# Point mutations in a nanobody designed against a putative transcriptional regulator from Terriglobus

The target was a putative transcriptional regulator from Terriglobus: MSKKKDKPEKPAATTIAEDAAAMHAISRALADPRRVEVLRMIACSESTSCMDLRTAMTMNPATLSHHMKQLETAGLIETRRDGKLVRATLRKKTWKSYLAHLKSFAA

The starting nanobody, numbered sequentially rather than by an antibody scheme, was: QVQLVESGGGLVQAGGSLKVSCAASGRTSSLNTMAWFRQAPGKEREFVSGILRSGRTKYADSVKGRFTISRDNTKNTVSLQMDSLKPEDTAVYYCAAGYTLFLSYLKEEFMDYWGQGTQVTVSS

Predicted complex (target, then binder):
């Protein structure tokens, strides 16, 4: 009896491990409600300055800097200097890839 | 604000070898993924190979064992060494780059930047 042909789905073990690490990194960045709110405010604007975030969230500069770094390390935001200001924007394709990975759990 | 420029395409006999390269310039420090896609005449663009900043790689099944992707994070270049070339490898080869962390999502829709492509032609 010939073996039924497996449909193409099984990724290499290294791909599974790498994707799990990527999911874990982003999920850890989102596991703080204050950091999620920072991300949400960045996503609702075309560009958000650190000063605007500090004011809106009543957050000291060191704490905000920490949250921004965590989001940037996870690939969720891009920061850039605009004169003396640091501004942030959402990296939509990173966000979309994370959502696509989560969606694949229920597919 | 990243620009990708491919080089190294050309004409080669079946069974031969060719190396294509891609240089990234601009704001490259945050790029995590670099990849090669190809488009043959009349076909959809398809994934060929990708590499993360960590050095982890992925290959399409059709090129495994024949193609080798490599990356120089200092020079922000990615190269694709193509050995044992076949006529069906004939295509325009596109360099792509992005920020996704997922190896399974080195897909066209998740790439942030694209080069203009370089032609590779494999004669039988």
């Amino acid at each position: 009896m010939s073996k039924k042909k497996d449909k193409p789905e099984k990724p290499a073990a290294t791909t599974i491990a790498e994707d799990a690490a990527a999911m874990h990194a982003i999920s850890r960045a989102l596991a703080d409600p204050r950091r999620v709110e920072v991300l949400r405010m960045i996503a609702c604007s075309e560009s958000t300055s650190c000063m605007d975030l500090r004011t809106a969230m009543t957050m000291n500069p060191a704490t905000l800097s920490h949250h921004m770094k965590q989001l940037e390390t996870a690939g969720l935001i891009e920061t850039r200097r605009d004169g003396k200001l640091v501004r942030a924007t959402l990296r939509k394709k990173t966000w979309k890839s994370y959502l696509a990975h989560l969606k694949s759990f229920a597919a | 604000q990243v620009q990708l420029v491919e080089s190294g395409g050309g004409l080669v006999q079946a069974g031969g070898s060719l190396k294509v390269s891609c240089a990234a310039s601009g704001r490259t420090s945050s790029l995590n993924t670099m990849a090669w896609f190809r488009q043959a005449p009349g076909k959809e663009r398809e994934f060929v190979s990708g590499i993360l900043r960590s050095g982890r790689t992925k290959y399409a099944d059709s090129v495994k064992g024949r193609f080798t992707i490599s990356r120089d994070n200092t020079k922000n270049t990615v190269s694709l060494q193509m050995d044992s070339l076949k006529p069906e490898d004939t295509a325009v080869y596109y360099c792509a780059a992005g920020y996704t962390l997922f190896l399974s999502y080195l897909k066209e829709e998740f790439m942030d930047y694209w080069g203009q492509g370089t032609q590779v032609t494999v004669s039988s």

All structures and binding outcomes described here were computed, not measured.

## L52H

The predicted interface was less stable after L52H. Leu52, in the binder's CDR2, had rested against target Glu18. The mutant could not be placed reliably on the target, so its contacts were unknown, but a polar ring may have suited the aliphatic part of the glutamate less well than leucine did.

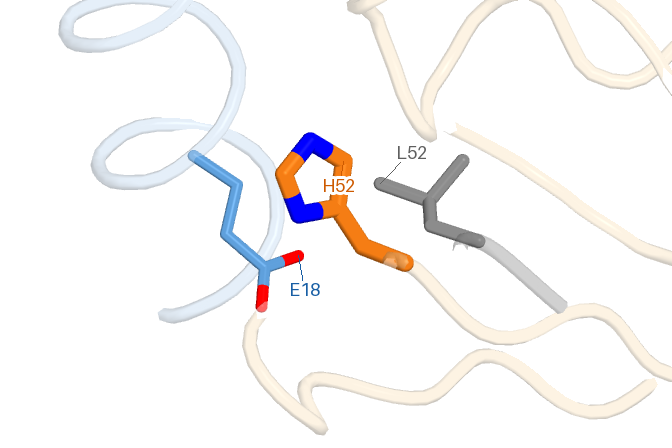
Binder mutation L52H beside target Glu18, with the old side chain in gray, the new one in orange and the target in blue. Here and below, any dashes link polar atoms that lie close in one sampled model; the text counts only contacts that most of the models share.

## D112S

D112S was predicted to disfavor complex formation relative to the starting design. Asp112, in the binder's CDR3, had lain against target Lys93. No dependable pose emerged for the mutant, although removing a negative charge next to a lysine offered a plausible explanation.

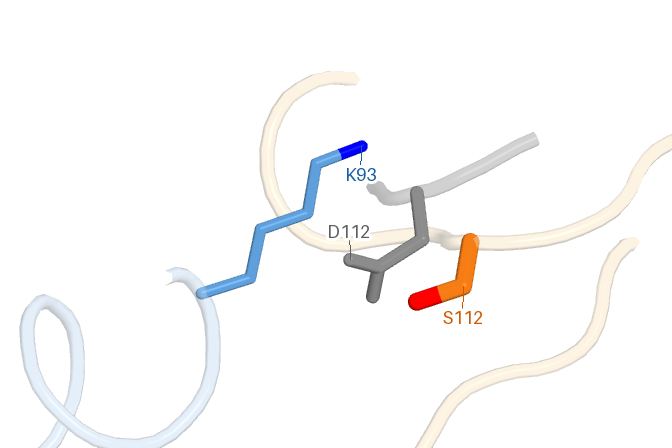
Binder mutation D112S beside target Lys93.

## Y99E

Set against the starting design, the Y99E mutant was a weaker predicted binder. Tyr99 of CDR3 had leaned on target Arg91. Glutamate might in principle pair with arginine, but the modelled complex was too uncertain to show whether it did. The broad tyrosine side chain was perhaps worth more here than a complementary charge.

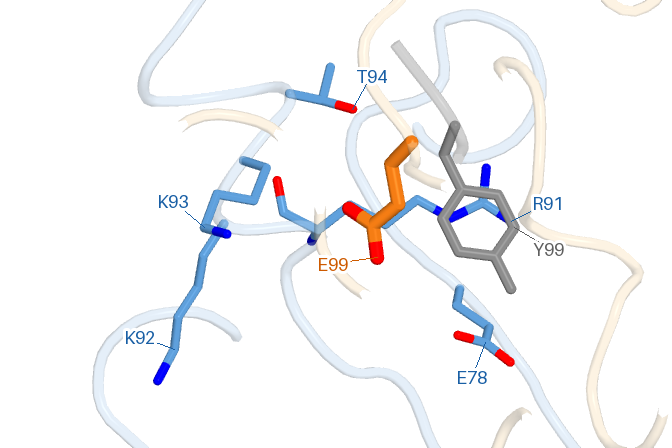
Binder mutation Y99E with target Glu78, Arg91, Lys92, Lys93 and Thr94.

## Y105Q

For Y105Q, computed binding showed a gain over the starting design. Tyr105 of CDR3 had contacted Ser97, Ala100 and His101 on a target helix and hydrogen-bonded to the backbone of Ala100 and His101. Glutamine kept only the packing against Ser97 and Ala100. Meanwhile, binder Phe110 reached target Ala100, and binder Leu101 parted from target Ala74.

The contacts did not readily explain the gain, though a slimmer side chain may have let the loop settle better against the helix. This mutant became the working design.

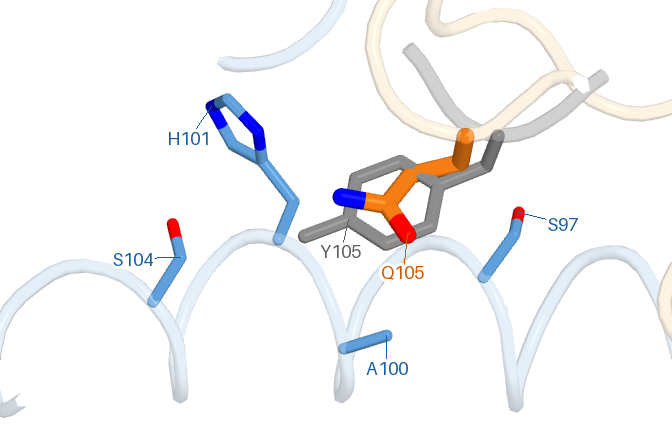
Binder mutation Y105Q with target Ser97, Ala100, His101 and Ser104.

## Q105S

The model suggested that Q105S left affinity lower than that of the working design. Whereas binder Gln105 had lain against target Ser97 and Ala100, serine only grazed Ser97. Binder Thr100 traded its hydrogen bond to Ser97 for simple packing, and binder Phe110 lost Ala100. Serine was probably too short to support the loop against this helix, and Gln105 was retained.

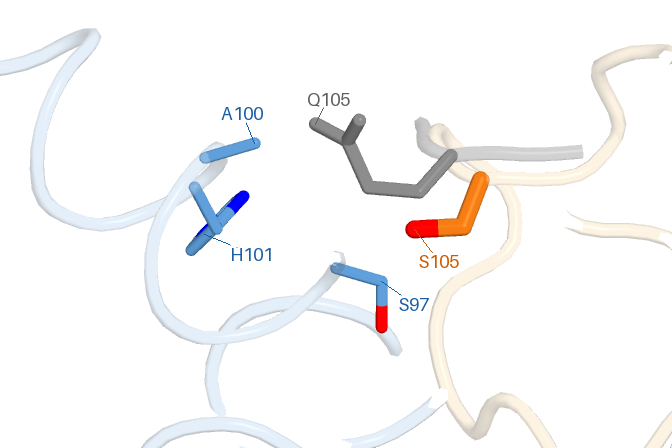
Binder mutation Q105S with target Ser97, Ala100 and His101.

## L103A

After L103A, the interface was predicted to be far less stable. Leu103 of CDR3 had nestled against target Thr15 and Glu18 while its backbone hydrogen-bonded to target Asp19. The mutant gave no trustworthy arrangement to inspect. Because alanine retains the same backbone groups, the large loss pointed to the missing hydrophobic side chain.

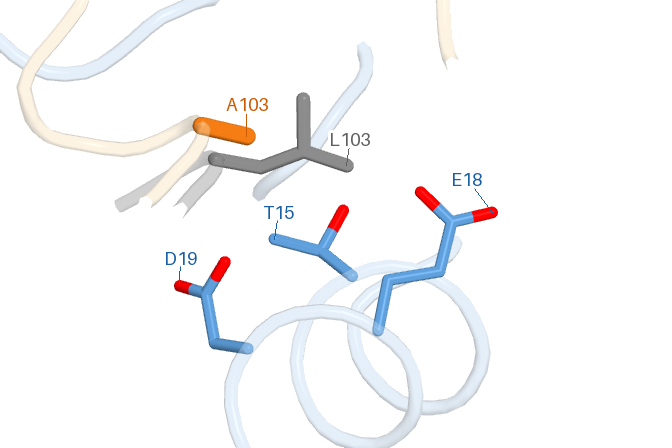
Binder mutation L103A with target Thr15, Glu18 and Asp19.

## R56S

R56S likely favored complex formation, according to the prediction. Arg56 of CDR2 had touched target Glu18 without forming a salt bridge, despite their opposite charges. Serine preserved that contact and added a hydrogen bond to Glu18, while binder Leu103 extended its packing to target Thr14. A short hydroxyl side chain apparently met the glutamate at a better distance than the long, flexible arginine. R56S joined Y105Q in the working design.

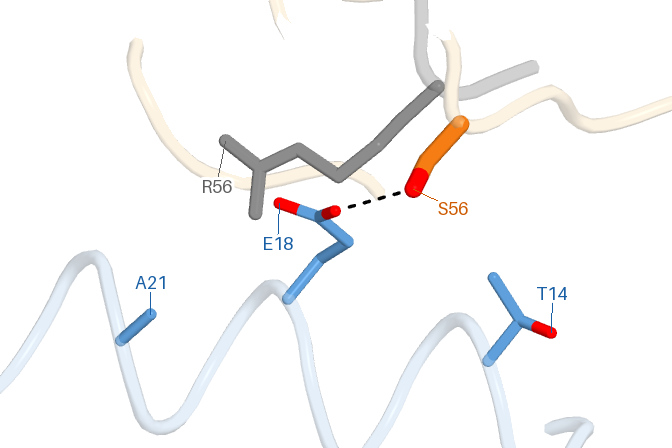
Binder mutation R56S with target Thr14, Glu18 and Ala21.

## L103H

Compared with the working design, the L103H mutant was modelled as a much weaker binder. Binder Leu103 by then covered target Thr14, Thr15 and Glu18 and still made its backbone hydrogen bond to Asp19. The histidine's contacts could not be assigned with confidence. Taken with L103A, the result suggested that this helical surface needed a side chain both sizeable and nonpolar.

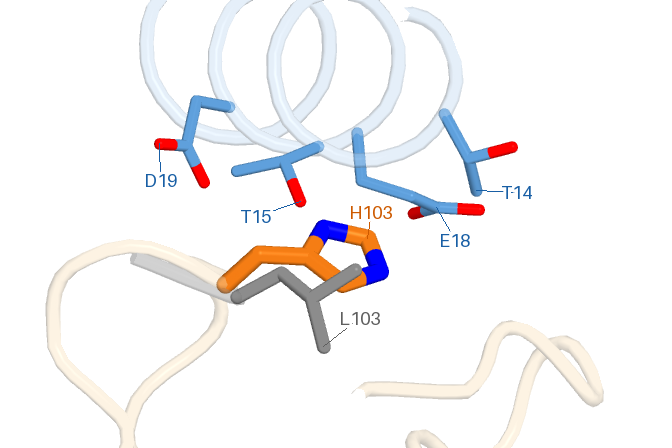
The L103H mutant laid onto the earlier design's pose, with target Thr14, Thr15, Glu18 and Asp19.

## T100Y

Predicted binding of the T100Y mutant showed a large loss relative to the working design. Thr100 of CDR3 had hydrogen-bonded to target Ser97, whereas tyrosine merely pressed against it. Nearby, binder Tyr99 gained contact with target Lys93, and binder Leu101 met target Thr94 and formed a backbone hydrogen bond to Ser97. However, binder Leu52 and Ser56 lost their packing against target Glu18, and binder Ser54 lost its hydrogen bond to that residue. The bulky ring may have shifted the nanobody enough to loosen CDR2.

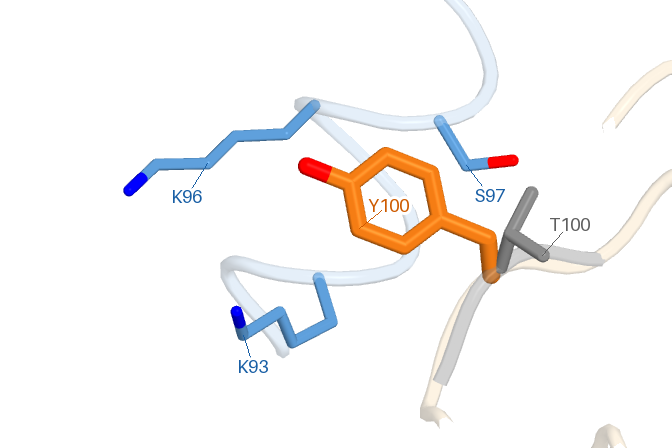
Binder mutation T100Y with target Lys93, Lys96 and Ser97, the old binder laid onto the new pose.

## D112S in the R56S/Y105Q background

The calculation indicated that D112S lowered affinity in this background too. Binder Asp112 had sat against target Lys93, which serine scarcely reached. Binder Gln105 gained hydrogen bonds to target Ser97, and a like-charge approach between binder Asp61 and target Glu9 disappeared, but binder Leu52 and Ser54 lost their hold on target Glu18. Both D112S results were consistent with a preference for an acidic residue beside Lys93.

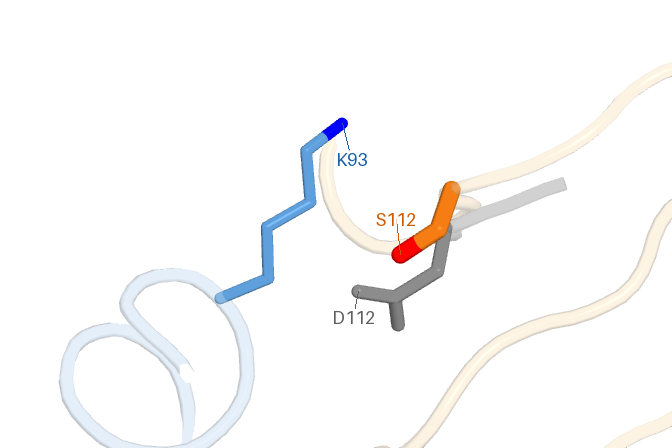
Binder mutation D112S shown with target Lys93.

## F110Y

With F110Y, the modelled interface was less stable than that of the working design. Phe110 of CDR3 had spanned target Lys96, Ser97 and Ala100. Tyrosine kept Lys96 and Ser97 but lost Ala100, and binder Leu103 no longer met target Thr14. The added hydroxyl may have displaced the ring from the small nonpolar surface of the alanine.

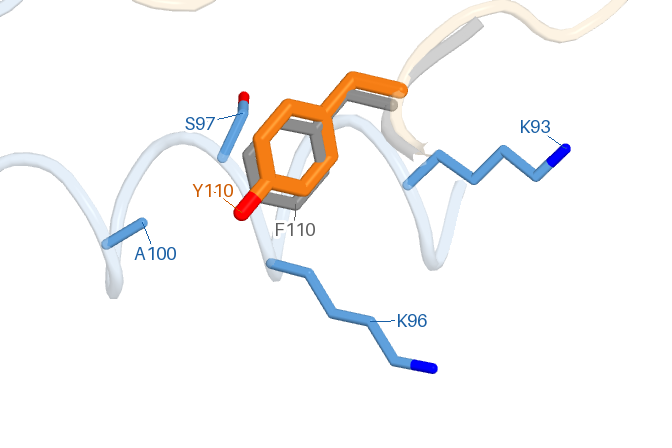
Binder mutation F110Y with target Lys93, Lys96, Ser97 and Ala100.

## S30T

S30T was predicted to leave complex formation essentially unaffected. Ser30 of CDR1 had only brushed target Arg91, whereas threonine formed a hydrogen bond to it. Such a bond may bring little net benefit when it replaces bonds to water. The working design kept Ser30.

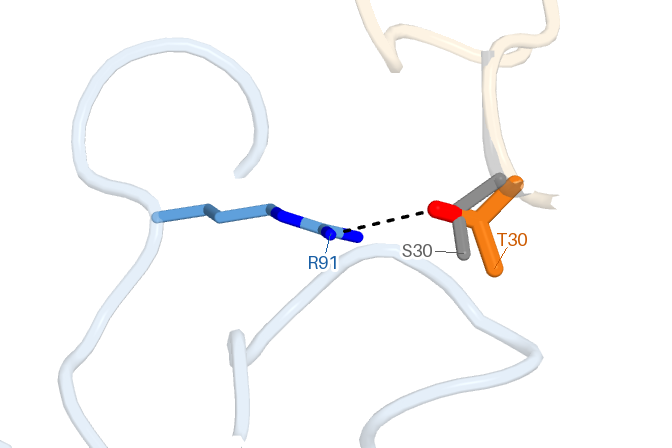
Binder mutation S30T beside target Arg91.

## L103F

The L103F mutant was computed to be a weaker binder than the working design. Phenylalanine preserved the backbone hydrogen bond to target Asp19 and the packing against Thr15, but gave up leucine's contacts with Thr14 and Glu18. Changes elsewhere did not compensate: binder Ser30 hydrogen-bonded to target Arg91, binder Ser104 and Gln105 engaged target His101, and binder Asp61 no longer lay near target Glu9. Phenylalanine cost less than alanine or histidine had, suggesting that hydrophobic bulk helped but that leucine's branched shape fitted better.

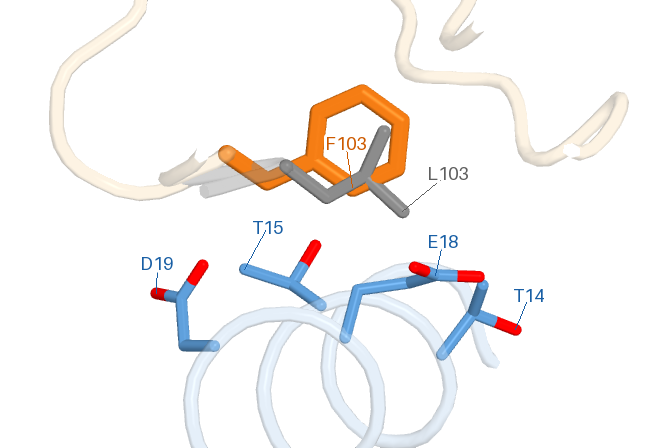
Binder mutation L103F with target Thr14, Thr15, Glu18 and Asp19.

## S54W

For S54W, the result was a large loss of predicted binding relative to the working design. Ser54 of CDR2 had hydrogen-bonded to target Glu18. The mutant's position on the target remained unresolved, but tryptophan removed the hydroxyl and was plausibly too large for the space between CDR2 and the target helix.

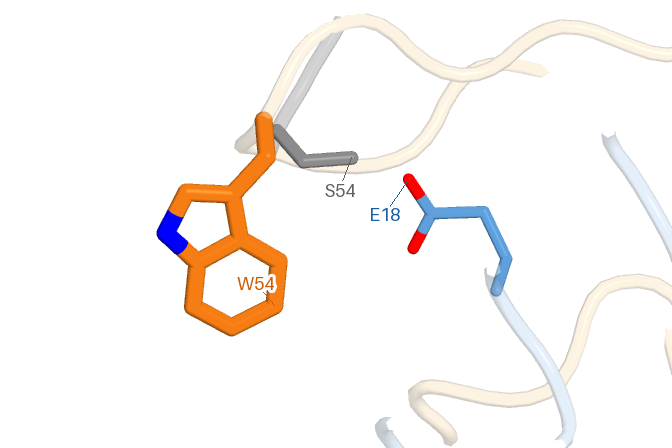
The S54W mutant laid onto the earlier design's pose, with target Glu18.

## F102I

The model suggested that F102I left affinity lower than before. Phe102 of CDR3 had bridged helical segments of the target, touching Asp19, Ala22, Met23 and Ile26 on one side and Ser97, Tyr98 and His101 on the other. Isoleucine lost Ala22, Met23 and Ser97, and binder Leu103 lost target Thr14. New hydrogen bonds linked binder Ser30 to target Arg91, and binder Ser104 and Gln105 to target His101, but apparently could not make up for a less completely filled site.

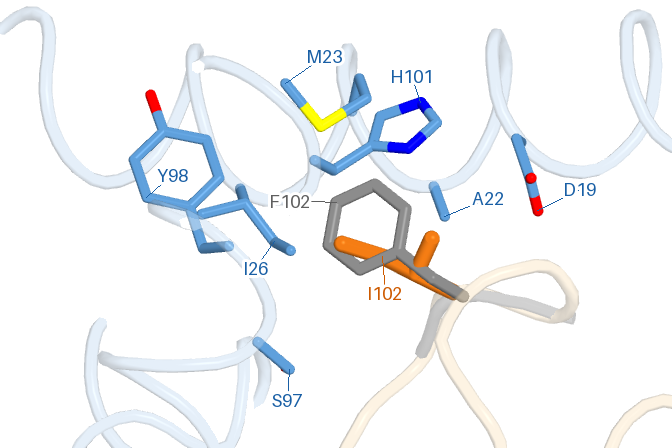
Binder mutation F102I with target Asp19, Ala22, Met23, Ile26, Ser97, Tyr98 and His101.

## L101P

The predicted interface was more stable after L101P. Leu101 of CDR3 had contacted target Ala22 and Ile26, and proline kept only Ala22. Binder Ser30 gained a hydrogen bond to target Arg91, but that bond had also appeared in less favorable mutants, so the contacts alone did not account for the gain. Proline restricts the backbone and may have held binder Phe102 and Leu103 in a suitable conformation. The mutation was kept.

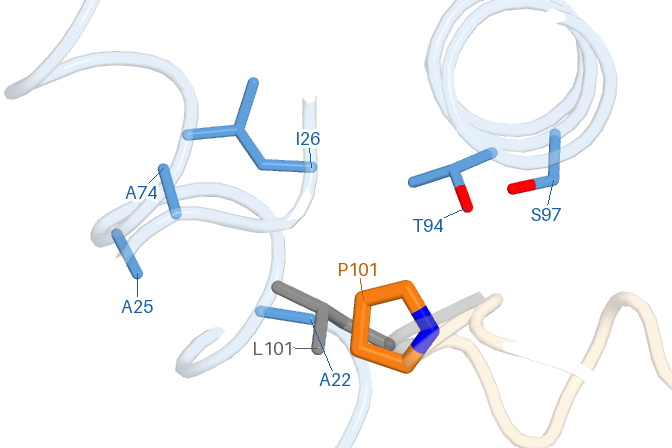
Binder mutation L101P with target Ala22, Ala25, Ile26, Ala74, Thr94 and Ser97.

## R56S, L101P and Y105Q together

The best design overall carried R56S, L101P and Y105Q. It was predicted to bind far better than the starting nanobody, and its interface was modelled with confidence.

Its sequence was: QVQLVESGGGLVQAGGSLKVSCAASGRTSSLNTMAWFRQAPGKEREFVSGILRSGSTKYADSVKGRFTISRDNTKNTVSLQMDSLKPEDTAVYYCAAGYTPFLSQLKEEFMDYWGQGTQVTVSS

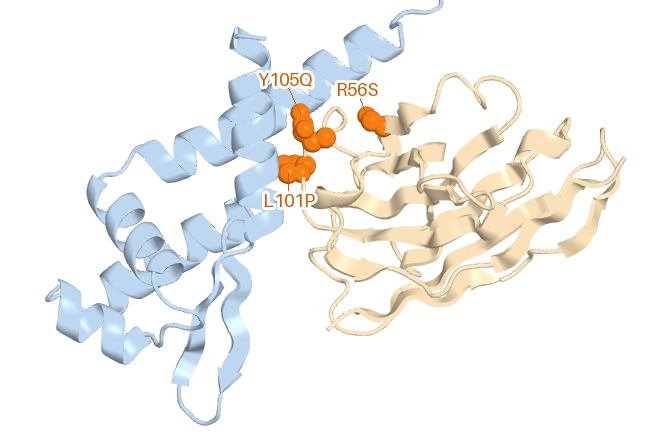
The whole final complex, with the target in pale blue, the binder in pale orange and the side chains that differ from the start as orange spheres.

The predictions favored an interface carried mainly by CDR3. Binder Phe102 supplied an aromatic ring between the target helices, Leu103 a branched hydrophobic side chain against target Thr14, Thr15 and Glu18, and binder Phe110 an unsubstituted ring reaching target Ala100. Around these, the preferred binder residues were proline at 101, a small hydrogen-bonding threonine at 100 facing target Ser97, and a medium-length glutamine at 105. Tyrosine was favored at binder position 99 beside target Arg91, and aspartate at 112 beside target Lys93. In CDR2, leucine at 52 and small hydroxyl side chains at 54 and 56 best suited target Glu18. The salt bridge from binder Arg27 to target Glu78 and the hydrogen bonds from binder Ser104 to target Asp19 were present at both start and end, but were not tested directly.

The predictions argued against large rings at binder positions 54 and 100, against shrinking the hydrophobic side chains at 102 and 103, and against adding polarity at 52, 103 or 110. They generally favored preserving the close fit of these residues over gaining extra hydrogen bonds around them.